User: How can a nanobody grip a surface that mixes greasy side chains, charges and exposed backbone needing hydrogen-bond partners? That is the problem at this site on rhodanese from Nonlabens.

Target sequence: MKKLILFISFLSISASIQAQEINELLHQYNRMSVPYITVQTLKMEYDQYIILDTRKKPEYEVSHLPGAIWVGEDFDAKKLNTLRHVIGDNPIVVYCSVGIRSEDYGEKALQAGFKNIFNLYGSIFSWKDAGYSLVDSNDMATERVHVFSKEWEKYLKTGEKVY

Starting nanobody: QVQLQESGGGLVQPGGSLRLSCAASGFTMSLYTMYWVRQAPEKGLEWVSTILKGGTNPYYKESVKGRFTVSRDNAKNTLYLQMNSLKPEDAAQYYCATVTYDSDDFGVSYRGQGTQVTVSS

Predicted starting complex, target first:
């Protein structure tokens, strides 16, 4: 009984600490220039968005949100326009590890005239820590998440952390 | 050399059914995520459905869930969209699409010429 209660309390405290750390990190680094969407909202409305992964290719290949299109860190209007036959006029969610790189990508896309772009708050780290599904390069479910670097791994609390 | 060719459109009454086909050539379809998108007159291009590699994980626009079924026959290099309980708002030019990556790892989308779906009484 006491061990179970302590275990549940520890998980709750860890989740609160992770949310606080990511919130502080995004507030420190981001300009809030791209509207956010939460992982809970995206989960509930998943099929309404085109999802773009703005990480490096090895990060995407470890795991990504199901159906996400890899676009890389470096925004290029010509290259995003080559995806027009899939993107169309649909709203877009951009994500990265925690939401910093994806703000930069989304901001540049908005400046280039793309519309209806949202940044996934806490990105794949918060998505995984909320218990939502990830897939690997073969579209198979996985618990693995590329954590970018040892410095950033502390912002992911669950899953199998890989480099 | 990626080529996509849609077929199976036509005129149906509300509540009717159609089955669209998309014949792919110039690439091995099983290695790519495939999409159905549509465009109604005076509207933008609208996503309809996604089927992931291997044909096992379909996703649908909310307004078509339960009415439309995407599938693929990788041996025939063919994508399908079964459309049931068609409504006037489903009338559009329907396209299949895919994304491939060039030698610089940048995605390029392709679509076919489309096939027209008309829903009228």
């Amino acid at each position: 009984m006491k061990k179970l209660i302590l275990f549940i309390s520890f998980l709750s405290i860890s989740a609160s600490i992770q949310a606080q750390e990511i919130n502080e990190l995004l507030h420190q680094y981001n300009r809030m220039s791209v509207p956010y969407i939460t992982v809970q909202t995206l989960k509930m409305e998943y099929d309404q968005y085109i999802i773009l992964d703005t990480r490096k290719k090895p990060e995407y290949e470890v795991s990504h949100l199901p159906g996400a299109i890899w676009v890389g860190e470096d925004f290029d209007a010509k290259k995003l326009n080559t995806l027009r036959h899939v993107i169309g006029d649909n709203p877009i969610v951009v994500y990265c590890s925690v939401g910093i790189r994806s703000e930069d990508y989304g901001e540049k896309a908005l400046q280039a005239g793309f519309k209806n772009i949202f940044n996934l708050y806490g990105s794949i780290f918060s998505w995984k820590d909320a218990g939502y599904s990830l897939v690997d390069s073969n579209d198979m479910a996985t618990e693995r998440v590329h954590v970018f670097s040892k410095e950033w791994e502390k912002y992911l609390k669950t899953g199998e952390k890989v480099y | 050399q990626v080529q996509l060719q849609e077929s199976g459109g036509g005129l149906v009454q509300p509540g009717g059914s159609l089955r669209l086909s998309c014949a792919a050539s110039g690439f091995t379809m099983s290695l790519y995520t495939m999409y159905w998108v549509r465009q109604a007159p005076e509207k933008g291009l609208e996503w309809v459905s996604t089927i992931l590699k291997g044909g096992t994980n379909p996703y649908y626009k909310e307004s078509v869930k339960g009415r439309f079924t995407v599938s693929r026959d990788n041996a025939k290099n063919t994508l399908y969209l079964q459309m049931n309980s068609l409504k006037p708002e489903d009338a559009a030019q329907y396209y299949c699409a895919t994304v491939t990556y060039d030698s610089d790892d940048f995605g390029v989308s392709y679509r076919g010429q489309g096939t027209q779906v008309t829903v009228s009484s």

Reply: It has to match each kind of chemistry within the space available. All structures and outcomes here are computed, and none is measured. Numbering runs sequentially along each chain, without an antibody scheme.

Initially, the binder's CDR3 loop lies against target Trp70 and the stretch from Lys79 to Val86. CDR2 reaches target Asp139, while the framework meets target Asp47 and Asp89. Each round alters the reference, meaning the best nanobody so far.

User: What do p.Tyr101Ser and p.Asp105Lys do together?

Reply: Both original residues rest on target Trp70. Tyr101 also hydrogen-bonds to its backbone, and Asp105 forms a salt bridge with target Lys57. Computed binding goes down. No reliable pose emerges, but repulsion between the two lysines is a plausible cause.

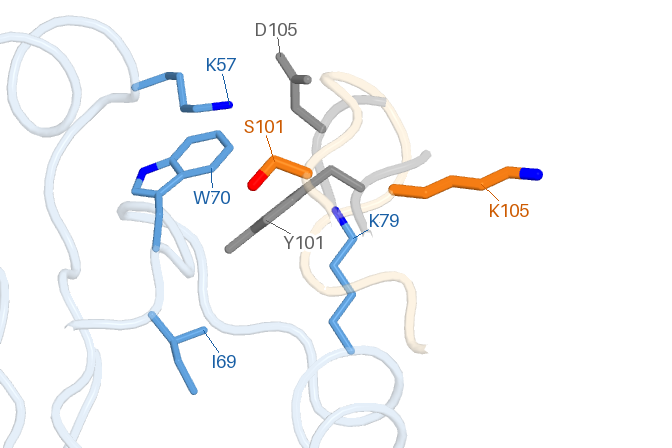
Replacements p.Tyr101Ser and p.Asp105Lys near target Lys57 and Trp70, with old side chains gray, new ones orange and target residues blue. Throughout, dashed lines are the polar contacts of just the one model drawn; some don't hold up in repeat predictions, and the text doesn't count them.

User: And p.Leu52Phe with p.Ser109Tyr?

Reply: Leu52 contacts target Asp139, while Ser109 hydrogen-bonds to the backbone of target Thr82 and His85. The pair is predicted to destabilize the complex. The binder's placement is uncertain, though tyrosine may be too large for serine's niche.

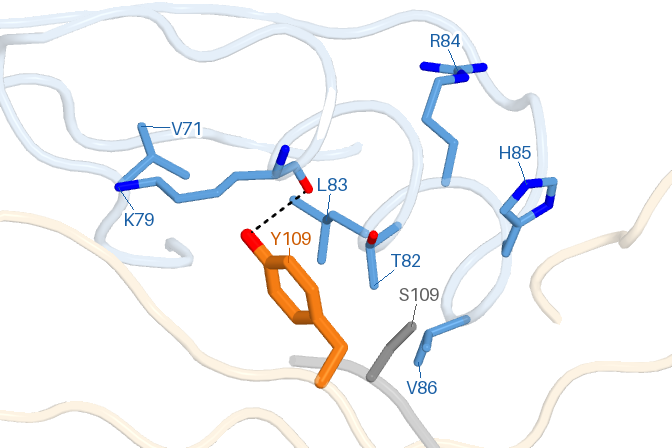
Replacement p.Ser109Tyr beside target Thr82, Leu83 and His85.

User: How about p.Leu52Asn with p.Gly107Ser?

Reply: Leu52 lies against target Asp139, and Gly107 makes a backbone hydrogen bond to target Thr82. The modelled interface improves, making this the reference. Asn52 only grazes Asp139. Ser107 keeps the Thr82 bond, contacts target Leu83 and bonds to the backbone of target Trp70, while binder Tyr101 loses its own bond there. The added hydroxyl may explain the gain, although neither replacement is isolated.

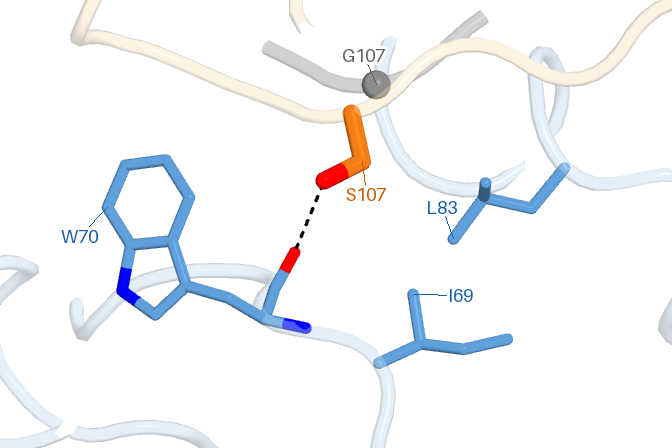
Replacement p.Gly107Ser with target Ile69, Trp70 and Leu83.

User: What follows from p.Ser103Gly and p.Ser109Asn?

Reply: Ser103 has no lasting partner, whereas Ser109 bonds to target Thr82 and His85 and nestles against Leu83. Computed binding drops sharply, with no trustworthy pose. As with tyrosine, a larger residue at 109 may disrupt those bonds, though glycine could also loosen the loop.

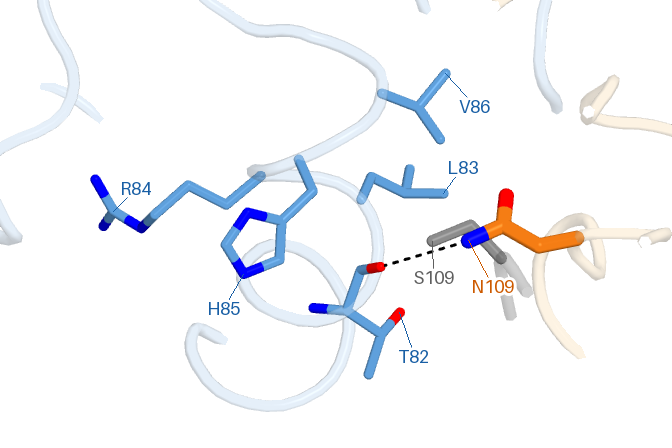
Replacement p.Ser109Asn along target Thr82 through Val86.

User: Suppose the round combines p.Asn52Leu and p.Lys53Pro?

Reply: Asn52 skims target Asp139. Lys53 bonds to that residue through its backbone, and also to the backbone of target Ser137. The modelled interface deteriorates, and its geometry is unresolved. Leu52 is accommodated in the starting design, so suspicion falls on proline, which lacks a backbone hydrogen to donate.

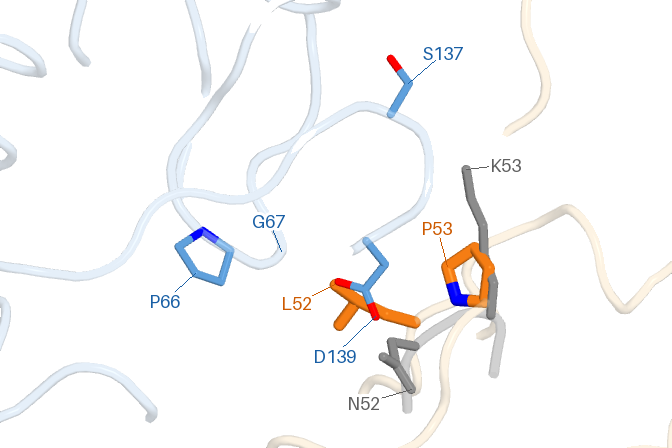
Replacements p.Asn52Leu and p.Lys53Pro near target Ser137 and Asp139.

User: What about p.Asp105Pro with p.Phe106Leu?

Reply: In this reference, Asp105 brushes target Trp70 and Phe106 leans on target Lys79. Predicted binding goes down. The binder shifts, leaving Pro105 in faint contact with target Trp70 and Leu83, and Leu106 with Thr82. Binder Lys53 also loses its backbone bond to target Asp139. Removing a charge and a broad ring may unseat the loop.

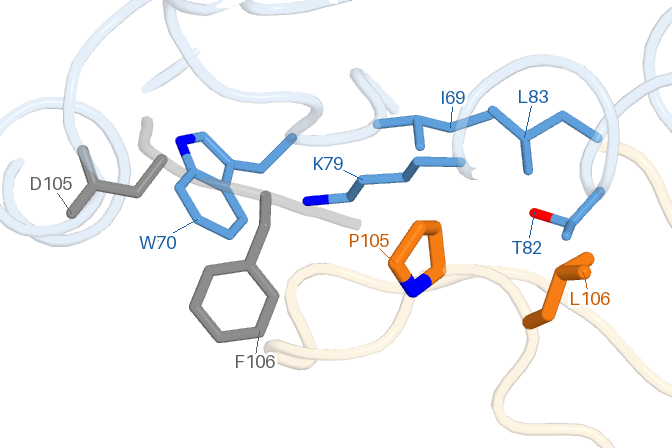
Replacements p.Asp105Pro and p.Phe106Leu near target Trp70, Lys79 and Thr82, with the old binder laid onto the new pose.

User: And p.Ala97Phe with p.Phe106Tyr?

Reply: Ala97 lightly meets target His85 and Val86, and Phe106 rests on target Lys79. These replacements are predicted to destabilize the complex severely. Without a dependable structure, crowding at 97 and a poorly accommodated hydroxyl at 106 both remain possible.

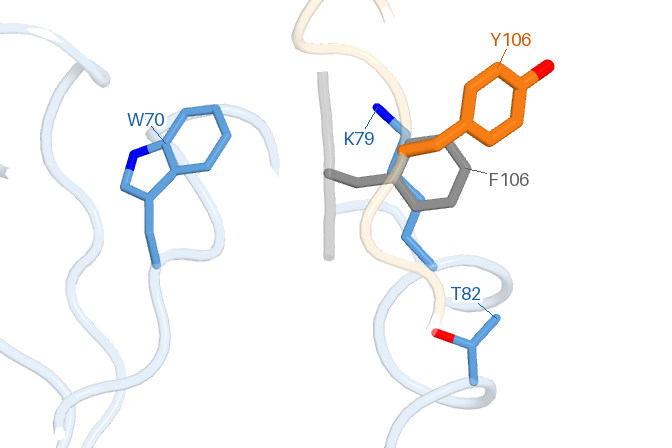
Replacement p.Phe106Tyr with target Trp70, Lys79 and Thr82.

User: What does p.Tyr101Val do alone?

Reply: Tyr101 now lies against target Lys57. Computed binding goes up, and valine is carried forward. Val101 only grazes target Lys57 and Trp70, while binder Phe106 gains contact with target Thr82. The ring is apparently dispensable here, and a smaller residue may let the loop settle better.

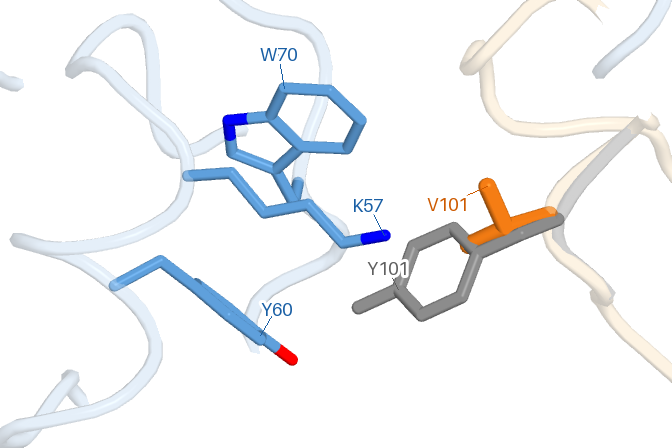
Replacement p.Tyr101Val near target Lys57, Tyr60 and Trp70.

User: And p.Val108Ile alone?

Reply: Val108 sits against target Thr82. The modelled interface deteriorates greatly, and the binder cannot be placed with confidence. Isoleucine adds just one carbon, which suggests very little spare room.

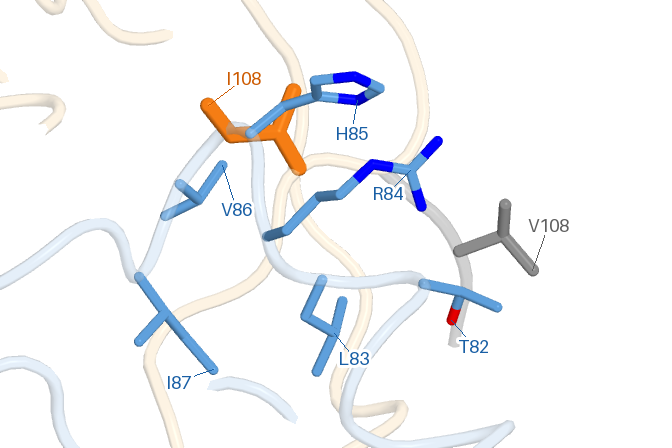
Replacement p.Val108Ile beside target Thr82 through Ile87, with the variant laid onto the earlier pose.

User: What happens with p.Tyr59Asn and p.Val108Met?

Reply: Tyr59 makes glancing contact with target Asp47 and Pro66, and Val108 meets target Thr82. Computed binding falls steeply. There is no reliable pose to inspect, but the isoleucine result makes the longer side chain at 108 the likelier cause.

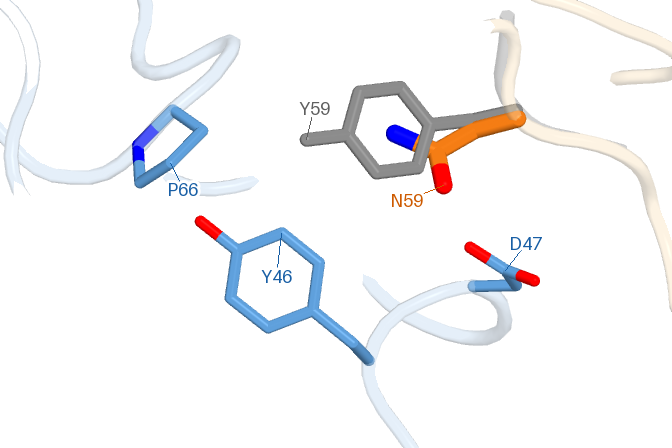
Replacement p.Tyr59Asn near target Tyr46, Asp47 and Pro66, with the variant laid onto the earlier pose.

User: How do p.Asn57Glu and p.Tyr59Ser fare?

Reply: Asn57 has no persistent target contact, and Tyr59 skims target Asp47 and Pro66. The pair is predicted to stabilize the complex greatly, so both enter the reference. Ser59 fits against Asp47, and binder Ser109 gains contact with target Val86. A small polar residue may allow a closer approach. Glu57 finds no steady partner, so contacts cannot explain any share it has.

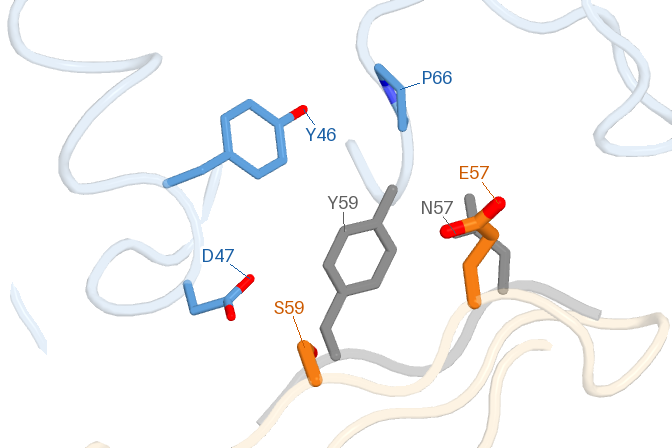
Replacements p.Tyr59Ser and p.Asn57Glu with target Tyr46, Asp47 and Pro66.

User: What about p.Ala97Ile with p.Ser107Ile?

Reply: Ala97 brushes target His85 and Val86, while Ser107 bonds to target Trp70 and Thr82. Predicted binding goes down by a wide margin. In a shifted pose, Ile97 meets target Val86 and Ile87, and Ile107 meets target Lys79 and Leu83. Binder Leu45 loses its backbone bond to target Asp89. The added greasy bulk seems to displace the binder at the cost of hydrogen bonds.

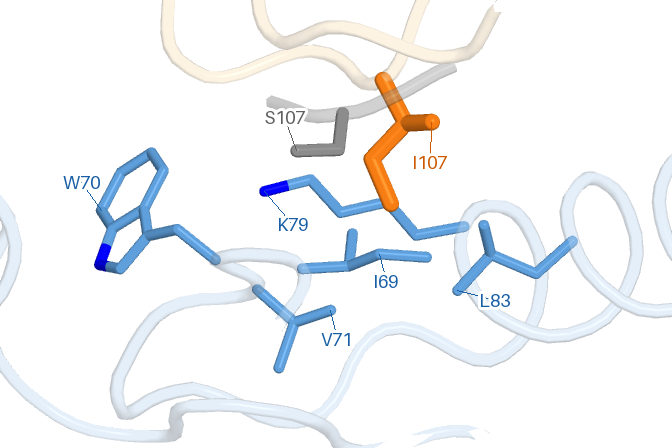
Replacement p.Ser107Ile among target Trp70, Lys79 and Leu83.

User: And p.Val99Leu with p.Phe106Ser?

Reply: Val99 touches the target's hydrophobic cluster of Ile69, Leu83 and Val86, and Phe106 covers target Lys79 and Thr82. The modelled interface deteriorates markedly. Leu99 retains only Ile69, and Ser106 hardly reaches Lys79. The salt bridge from binder Asp105 to target Lys57 disappears, as does the bond from binder Leu45 to target Asp89. Both a mismatched shape at 99 and the missing ring could contribute.

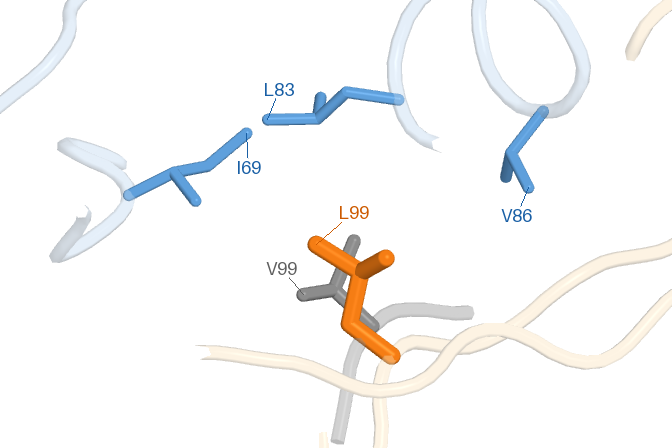
Replacement p.Val99Leu with target Ile69, Leu83 and Val86.

User: What does p.Tyr32Asn do?

Reply: Tyr32, in CDR1, has no regular target partner. Computed binding is essentially unchanged, so the reference keeps tyrosine. Asn32 likewise makes no steady contact, which probably explains the indifference, although binder Phe106 loses touch with target Thr82.

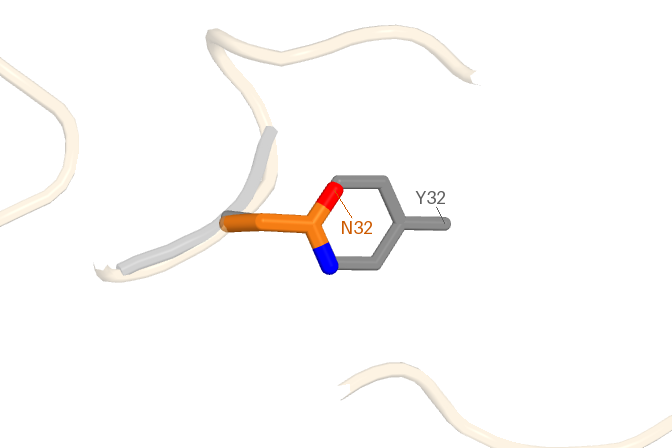
Replacement p.Tyr32Asn, with no target residue close enough to draw.

User: And p.Lys53Arg with p.Ser59Tyr?

Reply: Lys53 bonds to target Ser137 and Asp139, and Ser59 rests on target Asp47. The combination is predicted to destabilize the complex strongly. Arg53 keeps both bonds but leans on target Asn138 instead of Asp139, while Tyr59 contacts target Tyr46 and Asp47. The contacts alone do not explain so large a loss. Restoring the bulky ring may undo the earlier gain, but arginine could share responsibility.

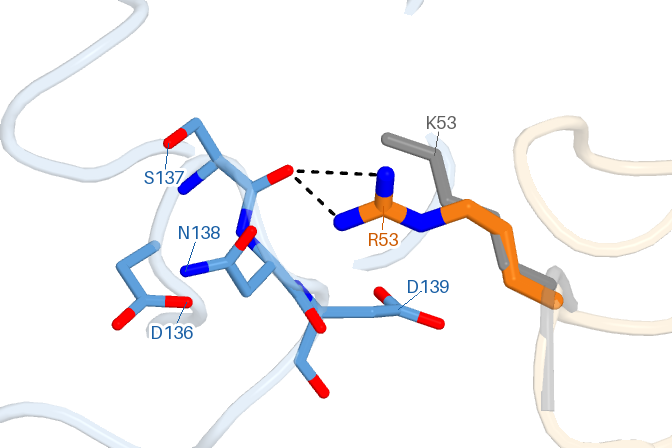
Replacement p.Lys53Arg beside target Asp136 through Asp139.

User: Which design ranks highest overall?

Reply: The one carrying p.Leu52Asn, p.Asn57Glu, p.Tyr59Ser, p.Tyr101Val and p.Gly107Ser. Its predicted binding is far better than that of the start, and its interface is modelled with confidence.

Its sequence: QVQLQESGGGLVQPGGSLRLSCAASGFTMSLYTMYWVRQAPEKGLEWVSTINKGGTEPSYKESVKGRFTVSRDNAKNTLYLQMNSLKPEDAAQYYCATVTVDSDDFSVSYRGQGTQVTVSS

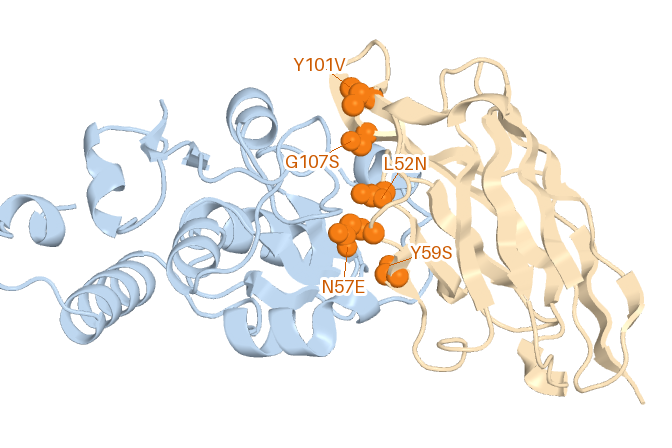
The whole final complex, with the target pale blue, the binder pale orange and side chains that differ from the start as orange spheres.

User: So what does this target want from a binder?

Reply: The predictions favor a closely fitted CDR3. Small serines at 107 and 109 hydrogen-bond to target Trp70, Thr82 and His85. Compact Val99 fits the hydrophobic cluster, Val108 meets target Thr82, aromatic Phe106 covers target Lys79, and acidic Asp105 pairs with target Lys57. At binder position 101, valine is preferred to tyrosine.

Elsewhere, the favored design places small Ser59 and positive Lys65 at target Asp47, keeps Lys53 bonded to target Ser137 and Asp139, and preserves the backbone bond from Leu45 to target Asp89.

The predictions argue most directly against enlarging binder position 108. With less certainty, since those replacements come in pairs, they also disfavor extra bulk at 97, 99, 107 or 109, proline at 53 or 105, a positive charge at 105, and replacing Phe106.